Scientist: What does the target surface under this binder look like?

Colleague: The target is a putative phosphoribosyltransferase from Nitrososphaera, perhaps just one domain of it. The patch mixes oily side chains with two tryptophans, and a lysine and some glutamates lie among them. A 73-residue minibinder covers it, mostly with two helices. Structures and outcomes alike are computed: models generate the interfaces, and binding effects are predicted by scoring them, not measured.

Scientist: Here are the two chains we start from.
Target: MRTYMQQTGNAAGDVEYCSWQEIQELTRKIATSLHDKAAKHDCILAIANGGIIPAKLLAEELGIDQIMLIPIRNKQIIEAEMPSLQKGKKYLVVDDIYDTGDIYQKVARVMQGFDCTFAFCMSRYHQEFGIYGKLLNHKRWIVFPWEKAQA
Starting binder, our first baseline: MKPKNKGLDKLAEEIIKKYPLYENEKSYVKAYIYARFIITNGEGKEPTEEDLKELREAAEDFVELLKELRKNQ

Here is the predicted structure of the unmutated complex.
């Protein structure tokens, strides 16, 4: 099992495995919520690296052609590697899980002044600023299906 | 733990061999191939030749995305 440093849950052997079927259900739920709000987005920003697969799946669900990466290493945005953003565009920012909010806060700061929506497959806490497919009611470590594929 | 699917693994290996990918990108190519197939067909099914043709095209498109993500850095 490899961690991307986005989780602070109890990793001492108490884990929950997420299936590919669940990922589909969560991304479809996010897409439905966006459609219900009549939200239209021009580009998806995937938060590295855990957001890449959810972002691709959402792009296919929503018909969005452009995906770019928000580069994160050691819990920091690598600002020199940020893609060029345009003020007239609306961005959908995607990650696999909202855990402590540290990454969210950093990304929200660099997105200040841009029109964006945040989406997470899962959230450990209720939060009002973004869309999430599932609210977790525990602190177990989540093993996403793409993490199992790395073995 | 890891679900085994001979058809998907073979396709993943072919794509990984064909394109110059970083190690993490190899992992994501395999993960994407699995995601795309399992979401449509469920776990436990082997892909048909028609499935593999469609998956190859999707995987190559995903490789192009990974390349574009590099250029935006």
């Amino acid at each position: 099992m490899r961690t991307y440093m986005q989780q602070t849950g109890n990793a001492a052997g108490d884990v929950e495995y997420c299936s590919w079927q669940e990922i589909q259900e969560l991304t479809r739920k996010i897409a439905t919520s966006l459609h219900d709000k009549a939200a239209k987005h021009d580009c998806i920003l995937a938060i590295a690296n855990g957001g890449i697969i959810p972002a691709k799946l959402l792009a296919e669900e929503l018909g969005i052609d452009q995906i770019m990466l928000i580069p994160i290493r050691n819990k920091q945005i690598i600002e020199a590697e940020m893609p060029s953003l345009q003020k007239g565009k609306k961005y959908l920012v995607v990650d696999d899980i909202y855990d402590t909010g540290d990454i969210y806060q950093k990304v929200a700061r660099v997105m200040q002044g841009f029109d964006c929506t945040f989406a997470f497959c899962m959230s450990r806490y209720h939060q009002e600023f973004g869309i999430y497919g599932k609210l977790l009611n525990h602190k177990r470590w989540i093993v996403f299906p793409w993490e199992k594929a790395q073995a | 733990m890891k679900p085994k699917n001979k058809g998907l693994d073979k396709l993943a290996e072919e794509i990984i061999k064909k394109y110059p990918l970083y190690e993490n990108e190899k992992s994501y190519v395999k993960a994407y191939i699995y995601a795309r197939f399992i979401i449509t067909n469920g776990e436990g099914k082997e892909p048909t030749e028609e499935d593999l043709k469609e998956l190859r095209e999707a995987a190559e498109d995903f490789v192009e995305l990974l390349k574009e993500l590099r250029k935006n850095q």

Scientist: Round one puts glutamate in place of Tyr32, on the binder's second helix. Tyr32 packs against the target's Lys56 and hydrogen-bonds to its Glu60. True or false: the variant would outperform the baseline in binding?

Colleague: False; it is predicted to underperform, so the baseline stays. The model doesn't settle on a reliable placement for the new side chain. A likely reason is charge: a second acid near the target's Glu60 should be unwelcome.

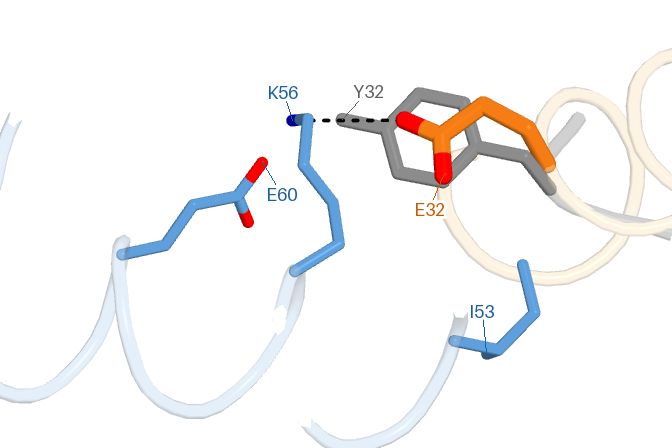
Glutamate in place of the binder's Tyr32 (old side chain gray, new one orange), with the target's Ile53, Lys56 and Glu60 in blue. Only one of the repeated predictions is pictured each time, with dashes for its possible hydrogen bonds; a bond that most other predictions lack is treated as absent in the text.

Scientist: Round two is histidine in place of Glu43, in the loop after that helix. Glu43 only grazes the target's Ser19 and Trp20. How would the mutation fare?

Colleague: Likely on par with the baseline, which stays. The histidine makes no lasting contact with the target, and the glutamate had little to lose.

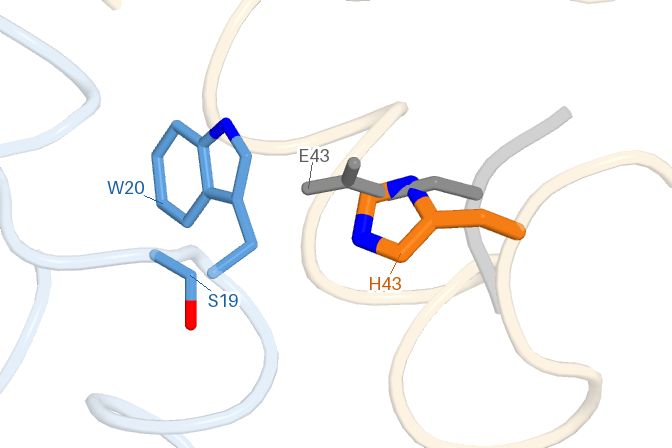
Histidine in place of the binder's Glu43, near the target's Ser19 and Trp20.

Scientist: Round three combines three mutations: glutamine in place of Glu43, and methionine in place of both Phe62 and Leu65 on the third helix. Phe62 packs on the target's Ile52 and Lys56, Leu65 on its Ile67. Rate the set.

Colleague: Harmful, most likely, so the baseline stays. None of the three new side chains gets a dependable pose. Losing the aromatic ring of Phe62 may matter, but the three changes came together and the blame can't be divided.

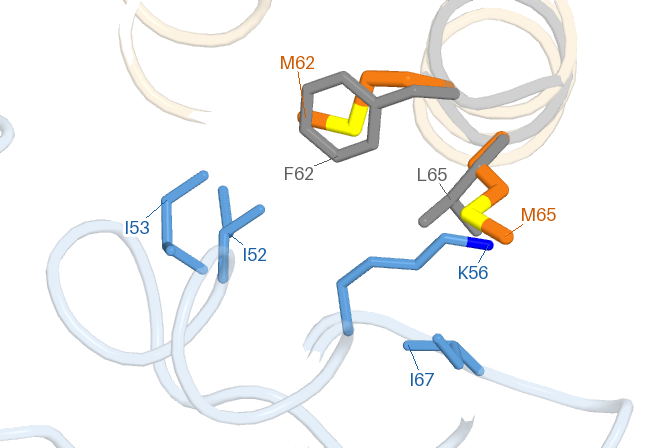
Methionine in place of the binder's Phe62 and Leu65, laid onto the earlier design's pose, with the target's Ile52, Ile53, Lys56 and Ile67.

Scientist: Round four also has three, all on the second helix: lysine in place of Tyr28, glycine in place of Ala35, glutamate in place of Thr40. Tyr28 packs on the target's Asn49, Ile53 and Trp146 and hydrogen-bonds to the backbone of Asn49. Ala35 packs on Trp20, and Thr40 touches nothing steadily. True or false: this variant would outperform the baseline?

Colleague: True, and by a wide margin in the predictions. All three carry forward into the new baseline. Lys28 packs on the target's Asn49 and Ile52, Gly35 just grazes Trp20, and Glu40 still has no steady contact. Nearby, the binder's Ile39 now packs on Trp20 while Ala31 and Tyr34 let go of it, and the binder's Leu69 gains Ile52. That mix of gains and losses doesn't explain so large a jump, and no single mutation can take the credit.

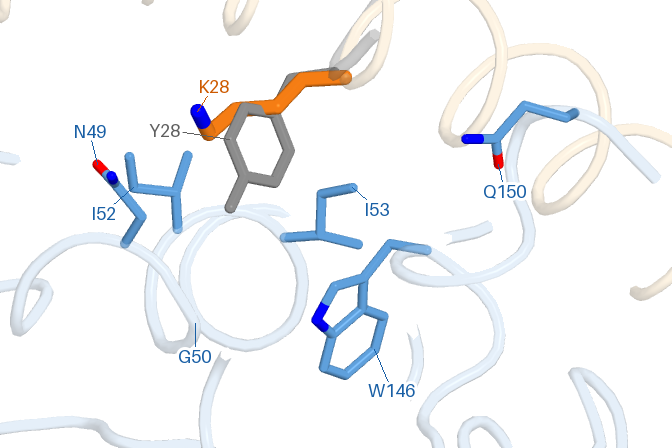
Lysine in place of the binder's Tyr28, with the target's Asn49, Gly50, Ile52, Ile53, Trp146 and Gln150.

Scientist: Round five is lysine in place of Glu54, on the third helix, where the glutamate has no steady contact with the target. How would it fare?

Colleague: Likely better than the baseline, so Lys54 is carried forward. The lysine doesn't touch the target steadily either. The mutation reverses a charge, but the contacts don't show why that helps.

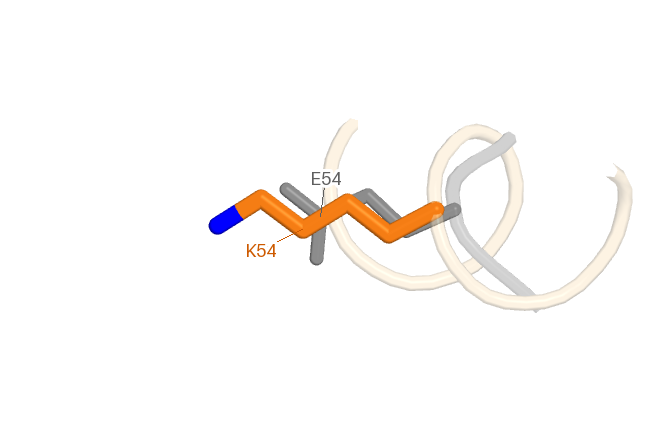
Lysine in place of the binder's Glu54, with no target residue close enough to be drawn.

Scientist: Round six is aspartate in place of Leu65, which now packs on the target's Lys56 and Ile67. Rate it.

Colleague: Harmful, most likely, and severely so; the baseline stays. Asp65 does form a salt bridge with Lys56, and the binder's Leu69 picks up Ile67. Presumably the new charge doesn't repay the loss of an oily side chain against Ile67.

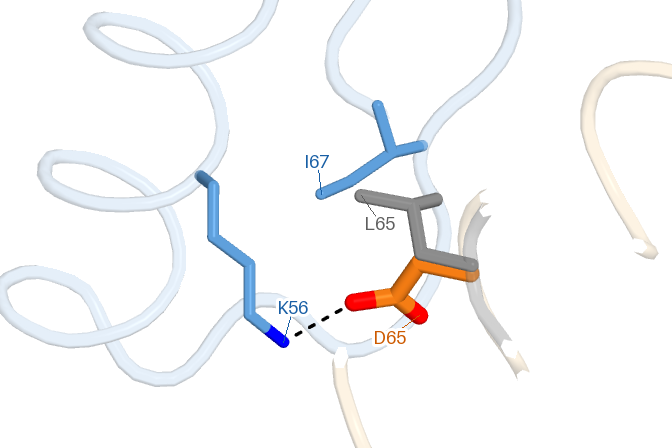
Aspartate in place of the binder's Leu65, with the target's Lys56 and Ile67.

Scientist: Round seven keeps that position oily but makes it much larger, with tryptophan in place of Leu65. True or false: it would outperform the baseline?

Colleague: False; it is predicted to fall far short, and the baseline stays. Yet Trp65 touches more of the target: Ile52, Ala55, Lys56 and Ile67. Ile38 also gains a backbone hydrogen bond to Gln21, and the binder's Leu69 reaches Ile67, while Gln73 loses Glu81. The side chain's bulk may be the problem, despite the added contacts.

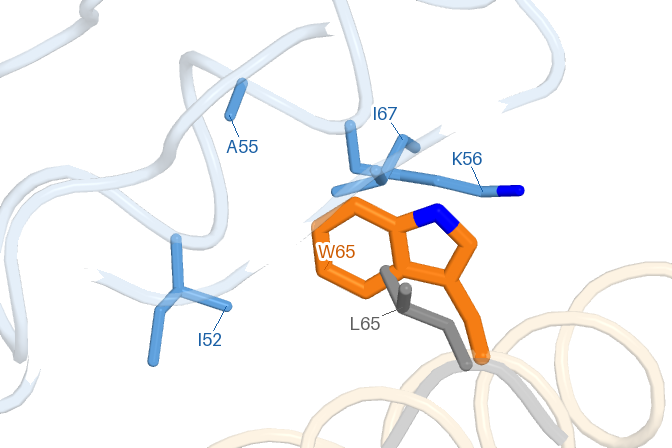
Tryptophan in place of the binder's Leu65, with the target's Ile52, Ala55, Lys56 and Ile67.

Scientist: Round eight is histidine in place of Phe62, which packs on the target's Ile52 and Lys56. How would it fare?

Colleague: Likely far worse than the baseline, which stays. The histidine has no trustworthy pose. It is smaller and more polar than phenylalanine, which probably suits Ile52 poorly.

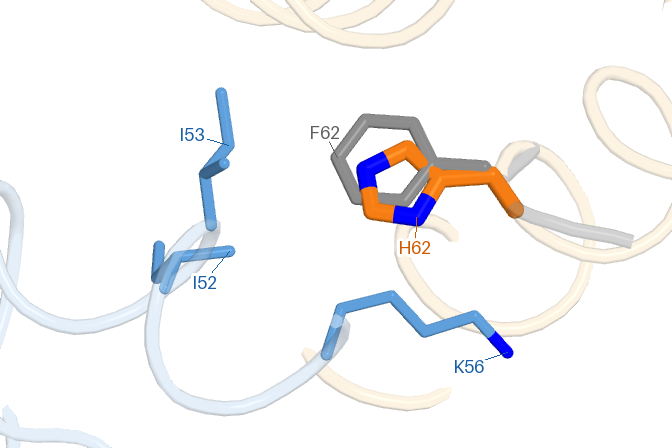
Histidine in place of the binder's Phe62, laid onto the earlier design's pose, with the target's Ile52, Ile53 and Lys56.

Scientist: Round nine returns to the loop, with alanine in place of Glu43. The glutamate now just brushes the target's Gln21. Rate it.

Colleague: Harmful, most likely; the baseline stays. Ala43 brushes Gln21 just as lightly, though Gln73 loses its packing on Glu81. The contacts give no clear reason for the drop.

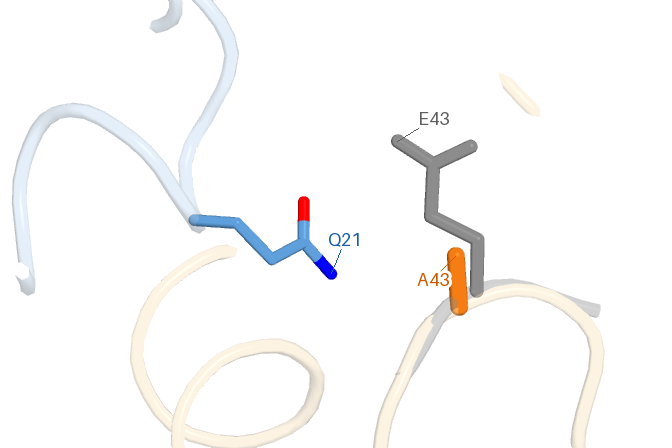
Alanine in place of the binder's Glu43, with the target's Gln21.

Scientist: Round ten is leucine in place of Asn72, near the end of the third helix. Asn72 packs on the target's Met68. True or false: the variant would outperform the baseline?

Colleague: False; the prediction is much weaker binding, and the baseline stays. Leu72 still packs on Met68, and Ile38 gains a backbone hydrogen bond to Gln21. What disappears is the polar amide, which may be what this spot needs.

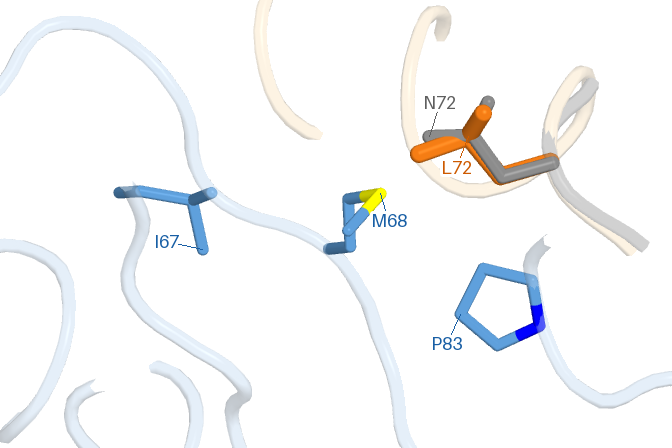
Leucine in place of the binder's Asn72, with the target's Ile67, Met68 and Pro83.

Scientist: Round eleven is proline in place of Gly35, mid-helix, where the glycine grazes the target's Trp20. How would it fare?

Colleague: Likely far worse than the baseline, which stays. The proline isn't placed with any certainty. Proline tends to disrupt helices, so the damage may be to the binder's own shape.

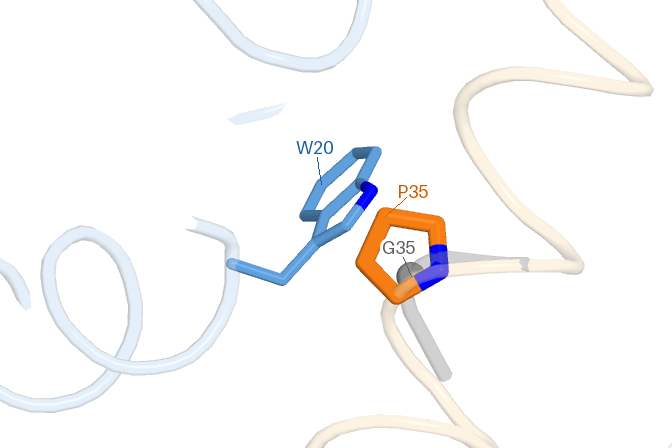
Proline in place of the binder's Gly35, laid onto the earlier design's pose, with the target's Trp20.

Scientist: Round twelve is leucine in place of Gly42, a loop residue that skims the target's Gln21. Rate it.

Colleague: Harmful, most likely, and by a large margin; the baseline stays. Leu42 holds no steady contact, even though neighbouring Glu43 gains a hydrogen bond to Gln21. Perhaps the loop has little room for a side chain here.

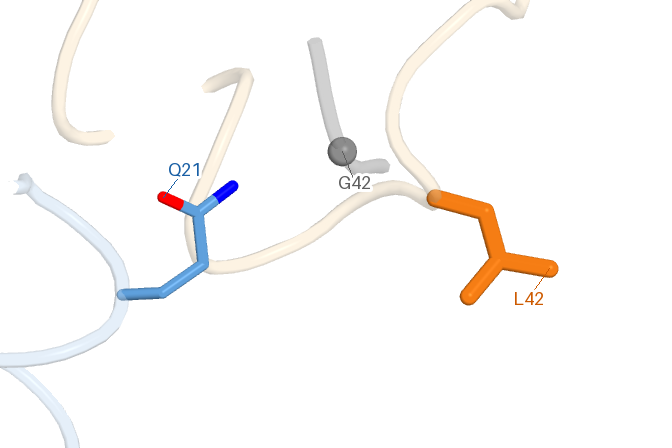
Leucine in place of the binder's Gly42, with the target's Gln21.

Scientist: Round thirteen is phenylalanine in place of Gly35, again where the glycine grazes Trp20. True or false: it would outperform the baseline?

Colleague: False; it is expected to do far worse, and the baseline stays. Phe35 packs on the target's Trp20, Ile23 and Leu57, and the binder's Leu69 gains Ile67. But Ile39 loses Leu57, so the large ring may be crowding its neighbour.

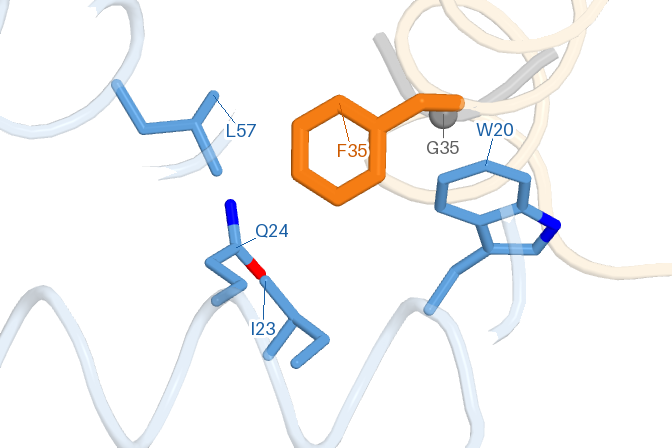
Phenylalanine in place of the binder's Gly35, with the target's Trp20, Ile23, Gln24 and Leu57.

Scientist: Round fourteen is glutamine in place of Asn72, which packs on the target's Met68. How would it fare?

Colleague: Likely better than the baseline, so Gln72 is carried forward. Its side chain hydrogen-bonds to the backbone of the target's Leu69 and Glu81, and it packs on Leu69 and Pro83 rather than Met68. Glutamine has the same amide as asparagine on a longer arm, and that extra reach probably helps.

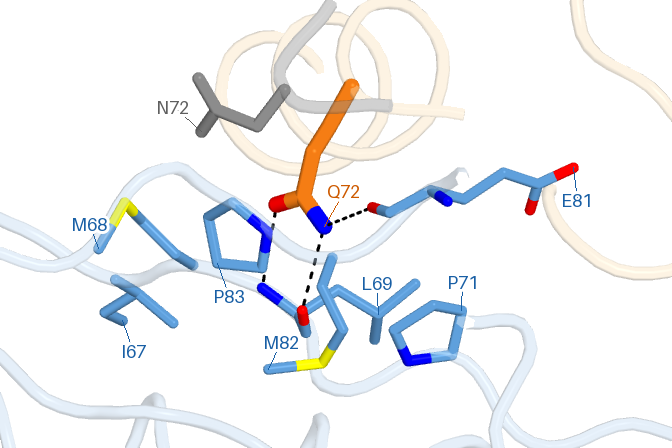
Glutamine in place of the binder's Asn72, with the target's Ile67, Met68, Leu69, Pro71, Glu81, Met82 and Pro83.

Scientist: Round fifteen is phenylalanine in place of Leu65, which packs on the target's Lys56 and Ile67. Rate it.

Colleague: Harmful, most likely, and strongly; the baseline stays. Phe65 keeps both contacts and adds Ile52. Around it, though, Phe62 shifts from Ile52 to Ile53, Ile39 loses Leu57, Asp61 sits near the like-charged Glu60, and Gln72 gains Met68 but gives up its bond to Glu81. The larger ring seems to cost more than it brings.

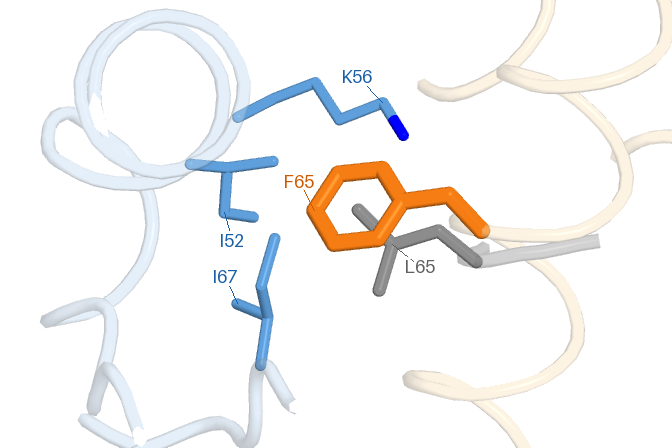
Phenylalanine in place of the binder's Leu65, with the target's Ile52, Lys56 and Ile67.

Scientist: Round sixteen is histidine in place of the binder's Leu69, which packs on the target's Ile52, Met68 and Leu69. True or false: it would outperform the baseline?

Colleague: False; it is predicted to be far weaker, and the baseline stays. His69 keeps only the target's Leu69. Asp61 loses its salt bridge with Lys56, Gln72 its bond to Glu81, and Gln73 its packing on the target's Leu69. A more polar side chain is probably a poor match for this oily surface.

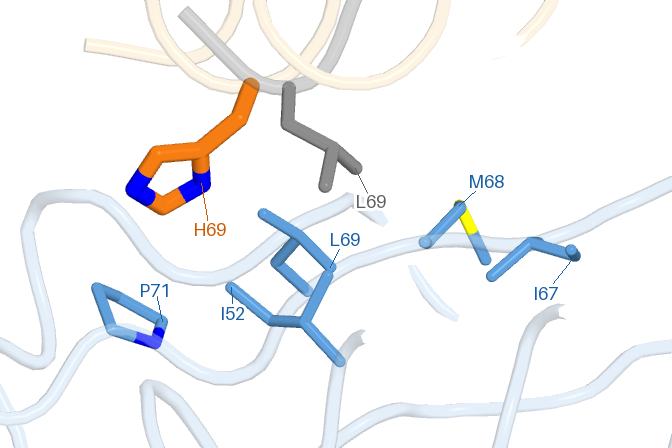
Histidine in place of the binder's Leu69, with the target's Ile52, Ile67, Met68, Leu69 and Pro71.

Scientist: Round seventeen is phenylalanine in place of Tyr34, which grazes the target's Trp20. How would it fare?

Colleague: Likely on par with the baseline, which stays. Phe34 has no steady contact, and removing the hydroxyl seems to matter little where the tyrosine was hardly engaged.

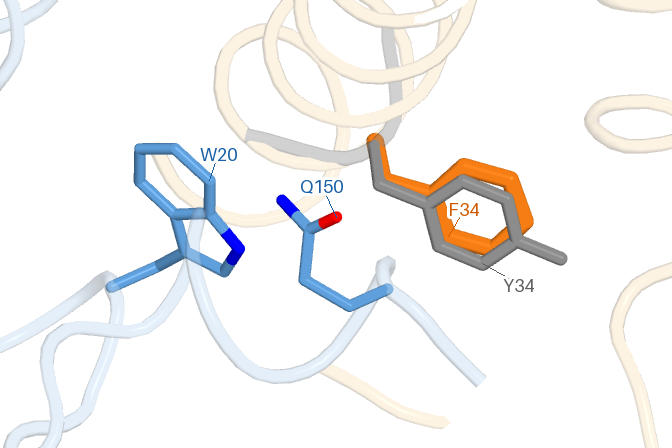
Phenylalanine in place of the binder's Tyr34, with the target's Trp20 and Gln150.

Scientist: Which design finishes on top?

Colleague: The one from round fourteen, carrying Lys28, Gly35, Glu40, Lys54 and Gln72. It is predicted to bind far better than the start.
Final binder: MKPKNKGLDKLAEEIIKKYPLYENEKSKVKAYIYGRFIIENGEGKEPTEEDLKKLREAAEDFVELLKELRKQQ

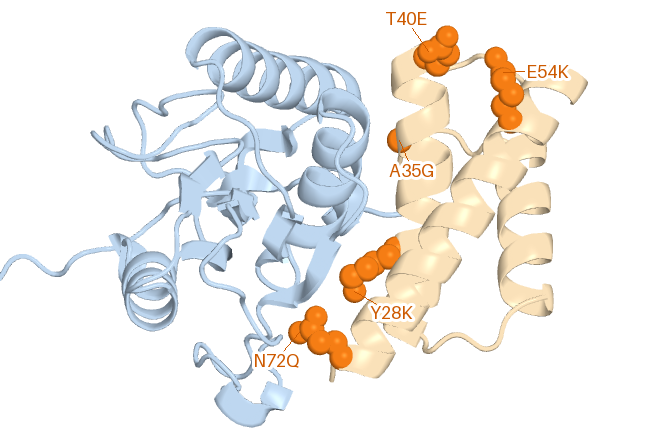
The whole final complex, target pale blue and binder pale orange, with the side chains that differ from the start as orange spheres.

Scientist: So what does this target want from a binder?

Colleague: The predictions favor an oily stripe on the third helix. Position 65 wants leucine: aspartate, phenylalanine and tryptophan all do far worse there. Leucine at 69 and phenylalanine at 62 are each strongly preferred to histidine. Methionine at 62 and 65 was tried only within a losing trio, so its own effect is unknown.

Position 72 wants a polar side chain with reach: glutamine beats asparagine, and leucine does far worse than asparagine. On the second helix, tyrosine at 32 is favored over glutamate, beside the target's Lys56 and Glu60. Arg36 and Asp61 form salt bridges with that same pair in the final model, though neither was varied.

Keep glycine at 35 and 42, since every larger residue tried in their place from round five on is predicted to cost a lot. Whether glycine at 35 beats the original alanine is unclear, because it arrived with Lys28 and Glu40. Lysine at 54 helps for reasons the contacts don't show. Position 34 accepts tyrosine or phenylalanine. At 43, histidine ties with glutamate but alanine does worse.

Above all, avoid judging a mutation by how much it touches. Trp65, Phe65 and Phe35 all add contacts with the target, and all are predicted to bind far worse.